Learning a binder's surface one mutant at a time: the ASX DEUBAD domain-containing protein from Kwoniella

The target is the ASX DEUBAD domain-containing protein from Kwoniella, possibly one domain of it.

Target sequence: MSAVTHTTAKDQVKATACEQITVANDPVEFYHSLPDLDHALLSISKINFETLLDKVSTLLAPYGDKYGLSLLHRHFSLEEGEIMVESGNIMKPIIPAKEVKLYEKRWDRNGKPYEYSTEQQEPVPSELLKDFRKIVPEFTSLGIYSRKGDDETIQWMEYTDVDDRTHINRPRNKDSEDAPQTAWYSKDGAPLTRGCGGTCVKNTLRSGKVRSHTKIAHKKK

Starting binder, a 64-residue minibinder: MLTLKTPEDYLRLFIKLSDEVDNDEDATGEDIRALYRLYQYIAKRKFGSEAAFNRAFARALAAR

Co-folded model of the target and the binder:
């Protein structure tokens, strides 16, 4: 994705091809418009989330466990030209090379991607997005993600190292009761309830200490 | 640690170290990344793949 030329003249906009976003056109600007973790969690704290999860579960079921519900938020700041790219269990800001194929992994309610993968992912279906917008209130910070390539046989813990600008998933054998939940999915027809969650590590202290808040919620399979 | 002979010994080590880091308020980003590198090492070198390790890990959790 090129962020180099998204200031607008009508004809020049078409030369950058991958996206036609004229208002928050810069992928970095769009990513920065996302709430941080705390604000995203606040956006869903004022609703009956269990009822919403039931509705989303019904919505996702026809798509065969390919998609889940994600908390729409940024992990840290991006620099000019960067996008968030997942490779394996690590997500980092990358300035994409023109020859590298990247696939949309997480989308907002309008289908705008904000995180990408180096592994092939299916595009988010337009009909799914249309129905999602009817069910999920616009003020909530919720989106859709592709589950392809996720190992859901295990509990995962998410860590965000803000100073190193790295987001890491690794196996964990215990829940951290303090970690917020940031993703929800269903498996084998079970209702969409708790999925793998994680935490954003907000700051590295001057001592080098990183505070980690993790919440991993799994349905045992 | 002194008795790291089987893949399952390494699995138990990873679980123990993960708990220690996750419960340590003074743990650093480097500690977190080191655990991730250890996971990759054990999965690849002792279990043959991440998927194989993850299945063994899930079975170990189910048995607790």
């Amino acid at each position: 994705m090129s962020a180099v030329t998204h200031t607008t003249a009508k004809d020049q906009v078409k030369a950058t091809a991958c996206e036609q976003i004229t208002v928050a056109n810069d992928p970095v600007e769009f990513y920065h418009s996302l709430p941080d973790l705390d604000h995203a969690l606040l956006s869903i704290s004022k609703i009956n989330f269990e009822t919403l999860l039931d509705k989303v579960s019904t919505l996702l079921a026809p798509y065969g466990d390919k998609y889940g519900l994600s908390l729409l938020h940024r992990h840290f700041s991006l620099e000019e030209g960067e996008i968030m790219v997942e490779s394996g269990n690590i997500m980092k800001p990358i300035i994409p090379a023109k020859e590298v194929k990247l696939y949309e992994k997480r989308w907002d309610r309008n289908g705008k991607p904000y995180e990408y993968s180096t592994e092939q992912q299916e595009p988010v279906p337009s009909e799914l997005l249309k129905d999602f917008r009817k069910i999920v209130p616009e003020f909530t910070s919720l989106g859709i993600y592709s589950r392809k390539g996720d190992d859901e046989t295990i509990q995962w813990m998410e860590y965000t190292d803000v100073d190193d600008r790295t987001h890491i998933n690794r196996p964990r054998n215990k829940d951290s009761e303090d970690a917020p939940q940031t993703a929800w999915y269903s498996k084998d027809g079970a209702p969409l309830t708790r999925g793998c969650g994680g935490t954003c590590v907000k700051n590295t202290l001057r001592s080098g200490k990183v505070r980690s808040h993790t919440k991993i919620a799994h349905k045992k399979k | 640690m002194l008795t790291l002979k089987t893949p399952e010994d390494y699995l138990r080590l990873f679980i123990k170290l993960s708990d220690e880091v996750d419960n340590d308020e003074d743990a650093t980003g480097e500690d977190i990344r080191a655990l991730y590198r250890l996971y990759q090492y054990i999965a690849k070198r002792k279990f043959g793949s991440e998927a194989a390790f993850n299945r063994a890990f899930a079975r170990a959790l189910a048995a607790r």

Every structure here is a computer model and every verdict on binding is inferred from such models; nothing was measured.

Q: Could I15->V together with A27->M boost the avidity of the binder for the target?
A: No, predicted binding likely stays level, and the starting design remains the parent. I15, on helix 1, only grazes target N173, and V15 does the same. A27, in the loop before helix 2, pairs backbone to backbone with target V210; M27 has just light contact with V210, R211 and S212. The larger side chain probably finds little to grip there.

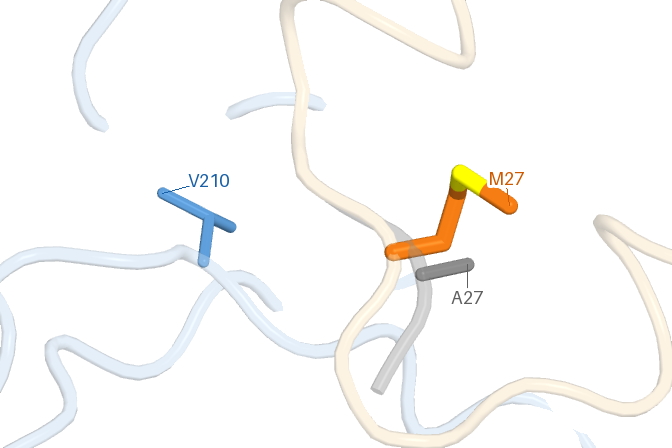
Close-up of the binder's A27->M beside target V210, with the old side chain in gray, the new one in orange and the target residue in blue. Throughout, dashed lines are the polar contacts of just the one model drawn; a bond that most other predictions lack is treated as absent in the text.

Q: Say what A27->E and I32->L do to the interaction with the target.
A: They are predicted to loosen it, so the parent is kept. In the parent, A27 has its backbone pairing with target V210, and I32, on helix 2, packs against target Y159. The model cannot place this mutant reliably, so it shows no replacement contacts. The contacts don't say which change does the harm.

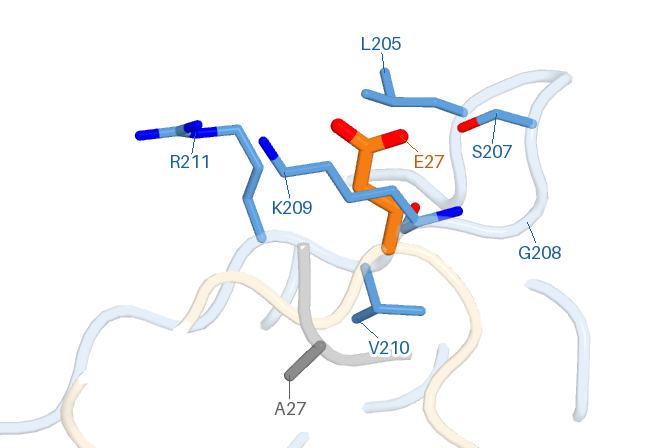
Close-up of the binder's A27->E, laid onto the parent's pose, with target L205, S207, G208, K209, V210 and R211.

Q: Say whether F14->Y with Y36->N raises binding.
A: It does, by a large margin in the predictions, and this mutant becomes the parent. On helix 1, F14 packs on target P171; Y14 keeps that packing and adds hydrogen bonds to R170 and to the backbone of P171. On helix 2, Y36 packs on target N89, I90 and I168; N36 keeps only I168 but hydrogen-bonds to N89. Polar groups probably suit this mixed surface, though the two replacements are not separated.

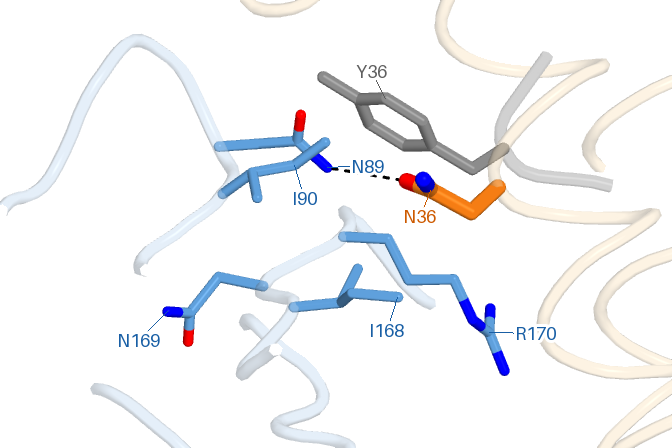
Close-up of the binder's Y36->N with target N89, I90, I168, N169 and R170.

Q: Could Y39->V and F53->W boost the avidity of the binder for the target?
A: No, they likely reduce it, and by a lot; the parent stands. Y39, on helix 2, packs on target N89 and P171, while F53, on helix 3, lightly touches P171. The mutant has no dependable modelled placement. Valine is smaller than tyrosine and has no ring, which may cost contact at 39, but the tryptophan could equally be at fault.

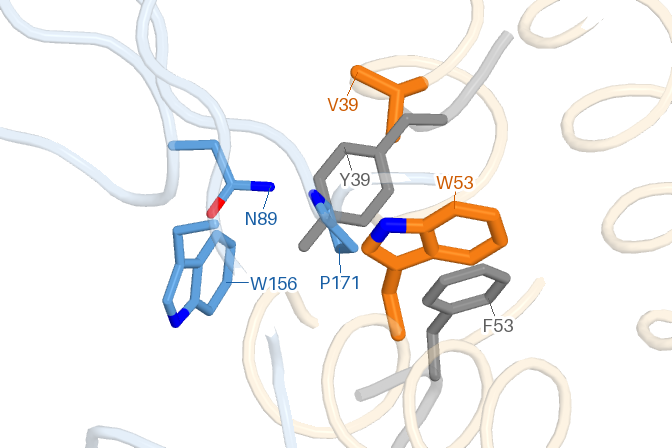
Close-up of the binder's Y39->V and F53->W with target N89, W156 and P171.

Q: Say what E25->I and N54->I do to the interaction with the target.
A: Nothing notable; the interaction is predicted to hold, and the parent is unchanged. In the loop after helix 1, E25 packs on target I216 and A217, whereas I25 makes a backbone hydrogen bond to R211. On helix 3, N54 packs on target I154; I54 spreads over E152, I154, W156 and P171. Greasy isoleucine plausibly fits that patch, yet the wider contact brings no predicted gain.

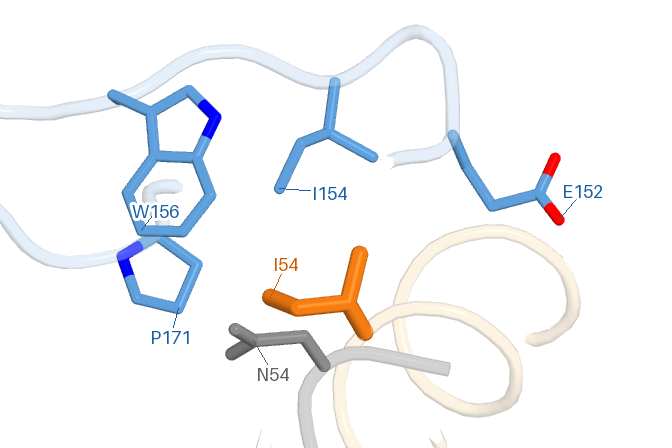
Close-up of the binder's N54->I with target E152, I154, W156 and P171.

Q: Say whether Q40->H with N54->D raises binding.
A: It doesn't; it lowers predicted binding severely, and the parent stays. Q40, on helix 2, hydrogen-bonds to target N89, and N54 packs on target I154. Neither new side chain can be placed with confidence. A negative charge probably sits poorly against nonpolar I154, but losing Q40 may matter as much.

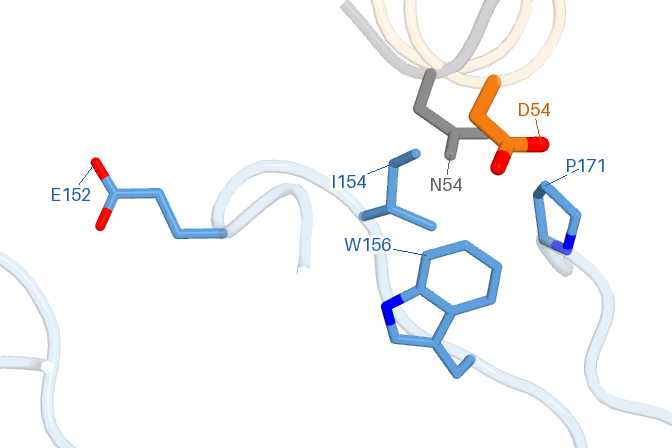
Close-up of the binder's N54->D with target E152, I154, W156 and P171.

Q: Could Y14->F, E25->P and N36->Y boost the avidity of the binder for the target?
A: No, they likely reduce it greatly, so the parent is retained. Two of these restore the starting residues: Y14 gives up the hydroxyl that allows its hydrogen bonds to target R170 and the P171 backbone, and N36 its hydrogen bond to N89. E25 had packed on target I216 and A217. The modelled pose is unreliable. Losing polar partners may explain part of the drop, but the proline clouds the comparison.

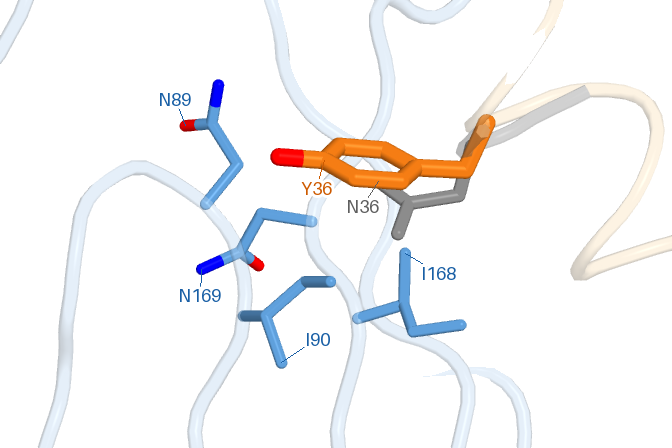
Close-up of the binder's N36->Y with target N89, I90, I168 and N169.

Q: Say what D26->E and F57->L do to the interaction with the target.
A: They are predicted to loosen it, and the parent is kept. In the loop, D26 has no steady partner, while E26 gains a salt bridge with target K209. On helix 3, F57 packs on target I154, P171 and R172; L57 keeps only P171. The binder also shifts in the model. Loss of the aromatic ring may outweigh the new charge pair.

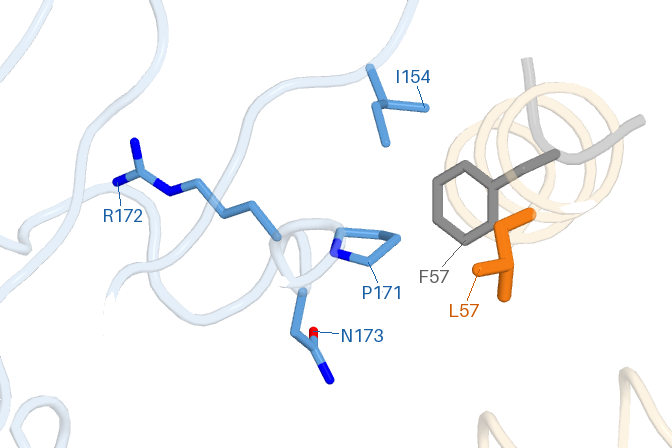
Close-up of the binder's F57->L with target I154, P171, R172 and N173.

Q: Say whether Y14->A, L35->V and Y39->K together raise binding.
A: They don't; predicted binding falls sharply, and the parent remains. Y14 hydrogen-bonds to target R170 and the P171 backbone and packs on P171. L35, on helix 2, packs on target R170, and Y39 packs on N89 and P171. No trustworthy pose emerges for the mutant. Removing two aromatic rings at once probably strips away much of the contact around P171.

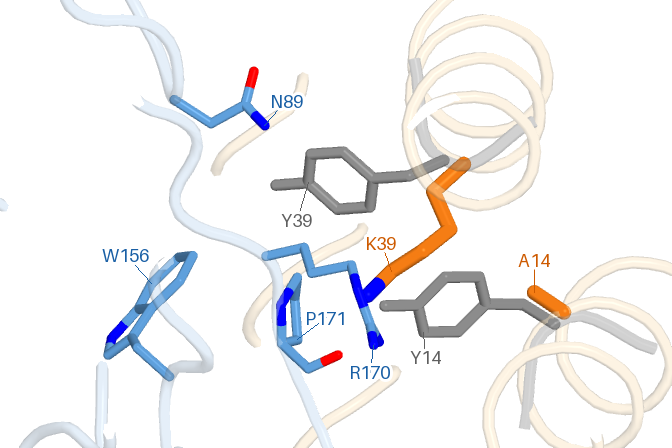
Close-up of the binder's Y39->K and Y14->A, laid onto the parent's pose, with target N89, W156, R170 and P171.

Q: Could G29->P, Q40->M and F57->E boost the avidity of the binder for the target?
A: No, they likely reduce it by a wide margin; the parent carries on. G29, at the start of helix 2, brushes target Y159. Q40 hydrogen-bonds to target N89, which methionine's side chain is poorly equipped to replace, and F57 packs on I154, P171 and R172. The model gives no firm placement. A charged glutamate probably makes a poor stand-in for that ring, though the blame is shared three ways.

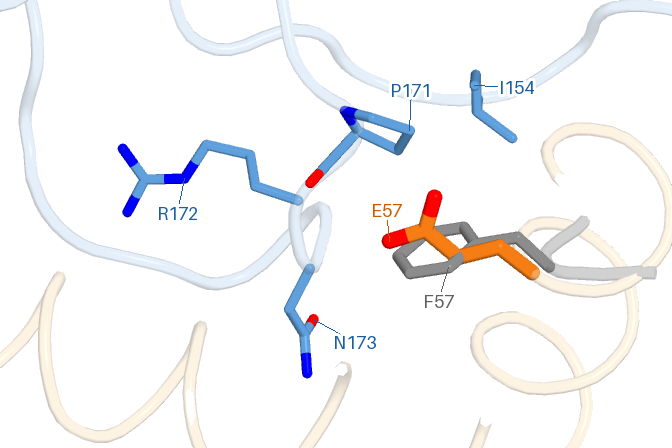
Close-up of the binder's F57->E, laid onto the parent's pose, with target I154, P171, R172 and N173.

Q: Say what E25->A and R33->I do to the interaction with the target.
A: Nothing notable; it is predicted to hold, and the parent does not change. E25 loses its packing on target I216 and A217, and A25 has no steady partner. On helix 2, R33 gives up a salt bridge with target D161, while I33 packs on Y159. The pose moves somewhat. The new nonpolar contact may offset the lost charge pair.

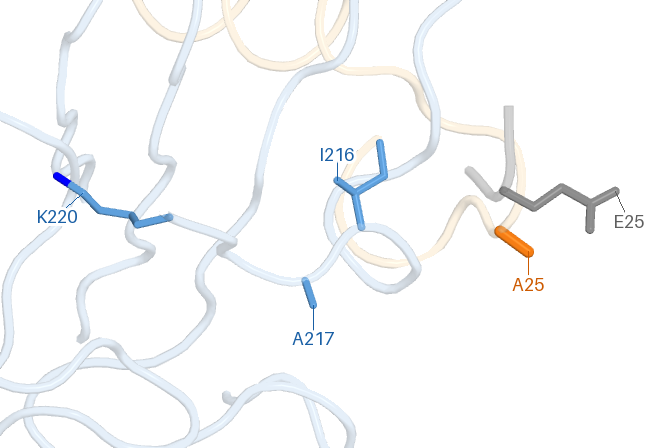
Close-up of the binder's E25->A with target I216, A217 and K220.

Q: Say whether N23->D, L35->Q and E50->Q raise binding.
A: They do, plainly, in the predictions, and this mutant is the new parent. On helix 1, N23 has no steady partner, but D23 forms a salt bridge with target K174. Q35 still packs on target R170, as L35 did. On helix 3, E50 hydrogen-bonds to the backbone of target N89; Q50 keeps that and adds the N89 side chain. Opposite charges and matched amides may both help, but no single replacement can be credited.

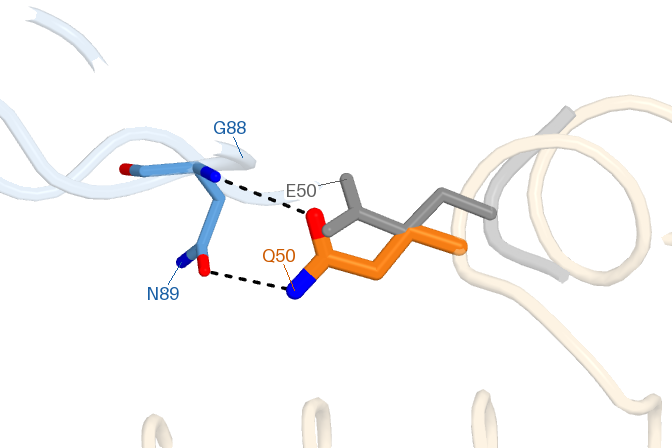
Close-up of the binder's E50->Q with target G88 and N89.

Q: Could D22->L and N54->K boost the avidity of the binder for the target?
A: No, they likely reduce it heavily, and the parent is kept. On helix 1, D22 has a salt bridge with target R170, a hydrogen bond to Y159 and packing on M157; L22 only skims M157, Y159 and R172. K54 still packs on target I154. The pose shifts too. Leucine cannot replace the lost charge pair, a likely contributor.

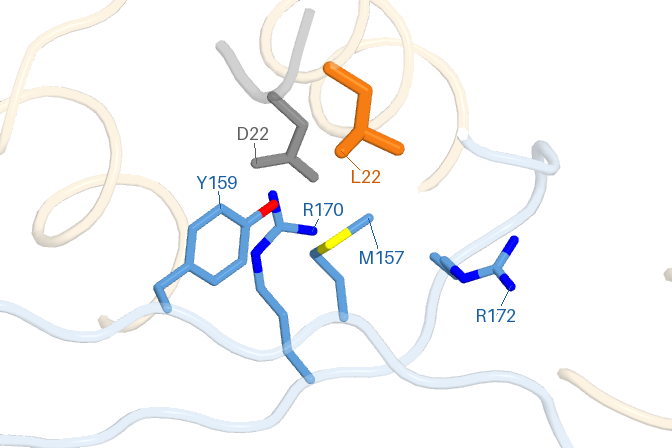
Close-up of the binder's D22->L with target M157, Y159, R170 and R172.

Q: Say what G29->D and N54->D do to the interaction with the target.
A: They are predicted to loosen it, so the parent stays. G29 now pairs through its backbone with target G208. D29 instead hydrogen-bonds to Y159 and forms a salt bridge with K209, but lies near the like-charged D161 and D163. D54 packs on target W156 rather than I154, and the pose shifts. Repulsion between acids may undercut the new contacts at 29.

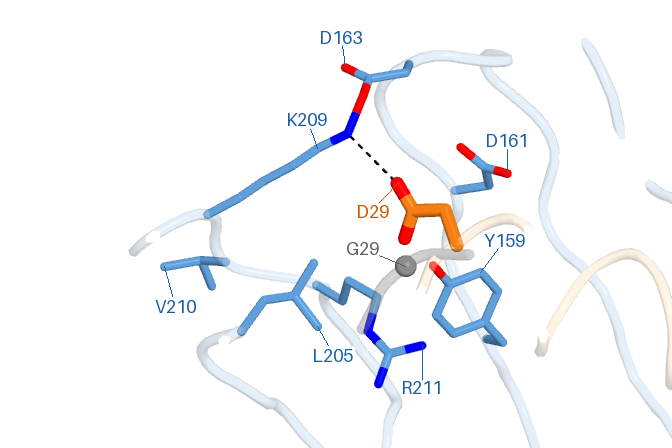
Close-up of the binder's G29->D with target Y159, D161, D163, L205, K209, V210 and R211.

Q: Say whether G29->L with F57->H raises binding.
A: It does, plainly, by prediction, and the mutant becomes the parent. L29 gives up the backbone pairing with target G208 but packs on D161 and D163. F57 packs on target P171, R172 and N173; H57 keeps P171 and gains a hydrogen bond to N173. Histidine probably works because it is both aromatic and polar, though leucine's share is unknown.

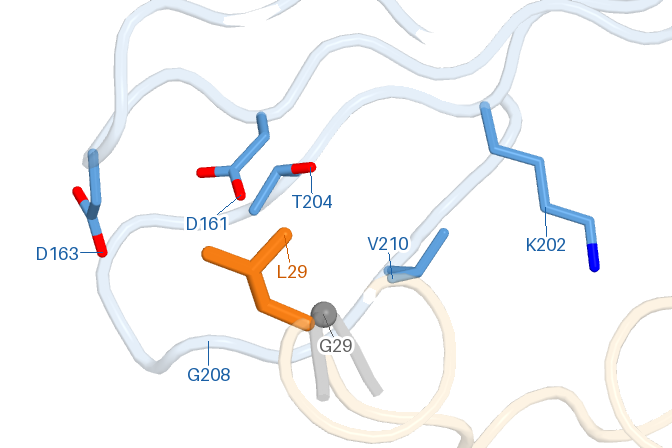
Close-up of the binder's G29->L with target D161, D163, K202, T204, G208 and V210.

Q: Could D26->E, A27->L and N54->E boost the avidity of the binder for the target?
A: No, they likely reduce it drastically; the parent holds its place. Position 26 has no steady partner before or after. A27 has none either, while L27 packs on target Y159. N54 packs on target I154, but E54 moves to W156. The pose shifts, and Y14 loses its packing on R170. Charge beside nonpolar target residues may again be unwelcome at 54.

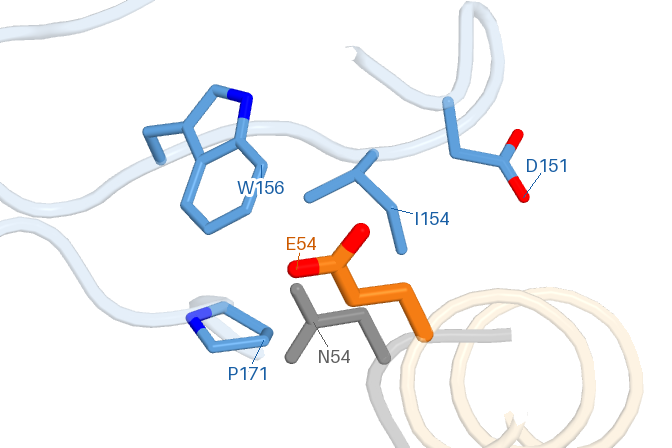
Close-up of the binder's N54->E with target D151, I154, W156 and P171.

Q: Say what D19->F and L61->N do to the interaction with the target.
A: They are predicted to tighten it, plainly, and this mutant replaces the parent. On helix 1, D19 hydrogen-bonds to target N173 and packs on it; F19 packs on N173, D175 and S176. Near the end of helix 3, L61 packs on target N173; N61 keeps that, packs on K174 and hydrogen-bonds to the backbone of R172 and K174. Asparagine's polar side chain probably suits that exposed backbone, but the pose shifts and the two effects are not separated.

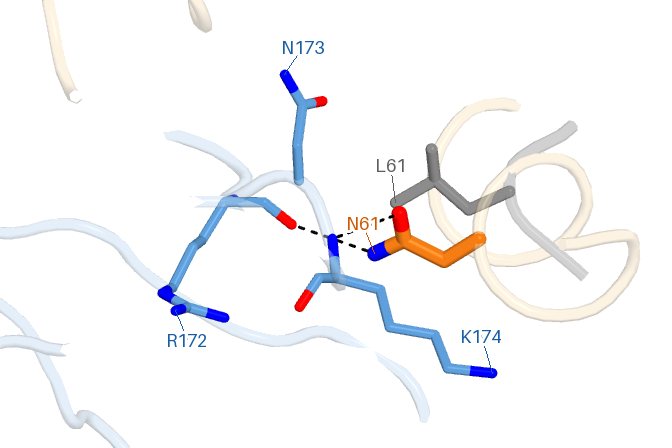
Close-up of the binder's L61->N with target R172, N173 and K174.

That last mutant is the overall best, and it is predicted to bind far better than the starting design.

Best design: MLTLKTPEDYLRLYIKLSFEVDDDEDATLEDIRAQNRLYQYIAKRKFGSQAAFNRAHARANAAR

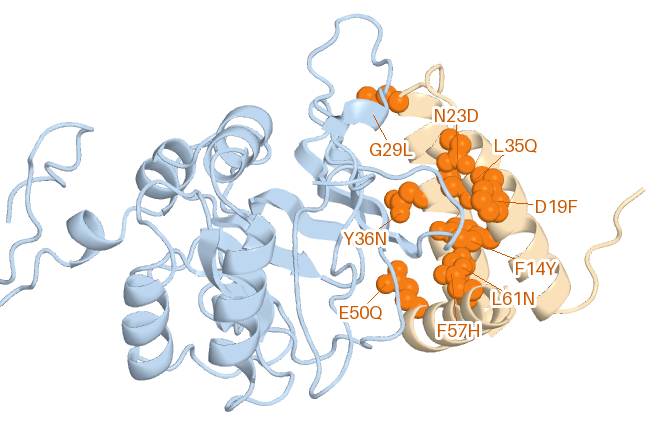
The whole final complex, with the target in pale blue, the binder in pale orange and the side chains that differ from the start as orange spheres.

What does this target want from a binder? The predictions favor polar side chains around target N89: N36, Q40 and Q50 all hydrogen-bond to it in the final model. Around R170 and P171 they favor aromatic rings, with Y14 adding hydrogen bonds and Y39 packing; every replacement tried at 39 does badly, though always in company. D22 is best left acidic to pair with R170. At 57, a ring that can also hydrogen-bond looks best, while leucine and glutamate both appear in weaker mutants.

Along target N173 to E177, F19, D23 and N61 supply packing, charge and hydrogen bonds. Near the acidic D161 and D163, uncharged L29 appears in a better mutant, and aspartate or proline there in worse ones. R33 pairs with D161 and D164 in the final model, yet losing it once costs nothing visible.

At 54, avoid charge: aspartate, glutamate and lysine all occur in losing mutants, while isoleucine is neutral. Position 25 tolerates isoleucine or alanine, and new contacts at 26 or 27 bring no predicted gain. Most of these lessons come from combined replacements, so they are leads to test singly, not settled rules.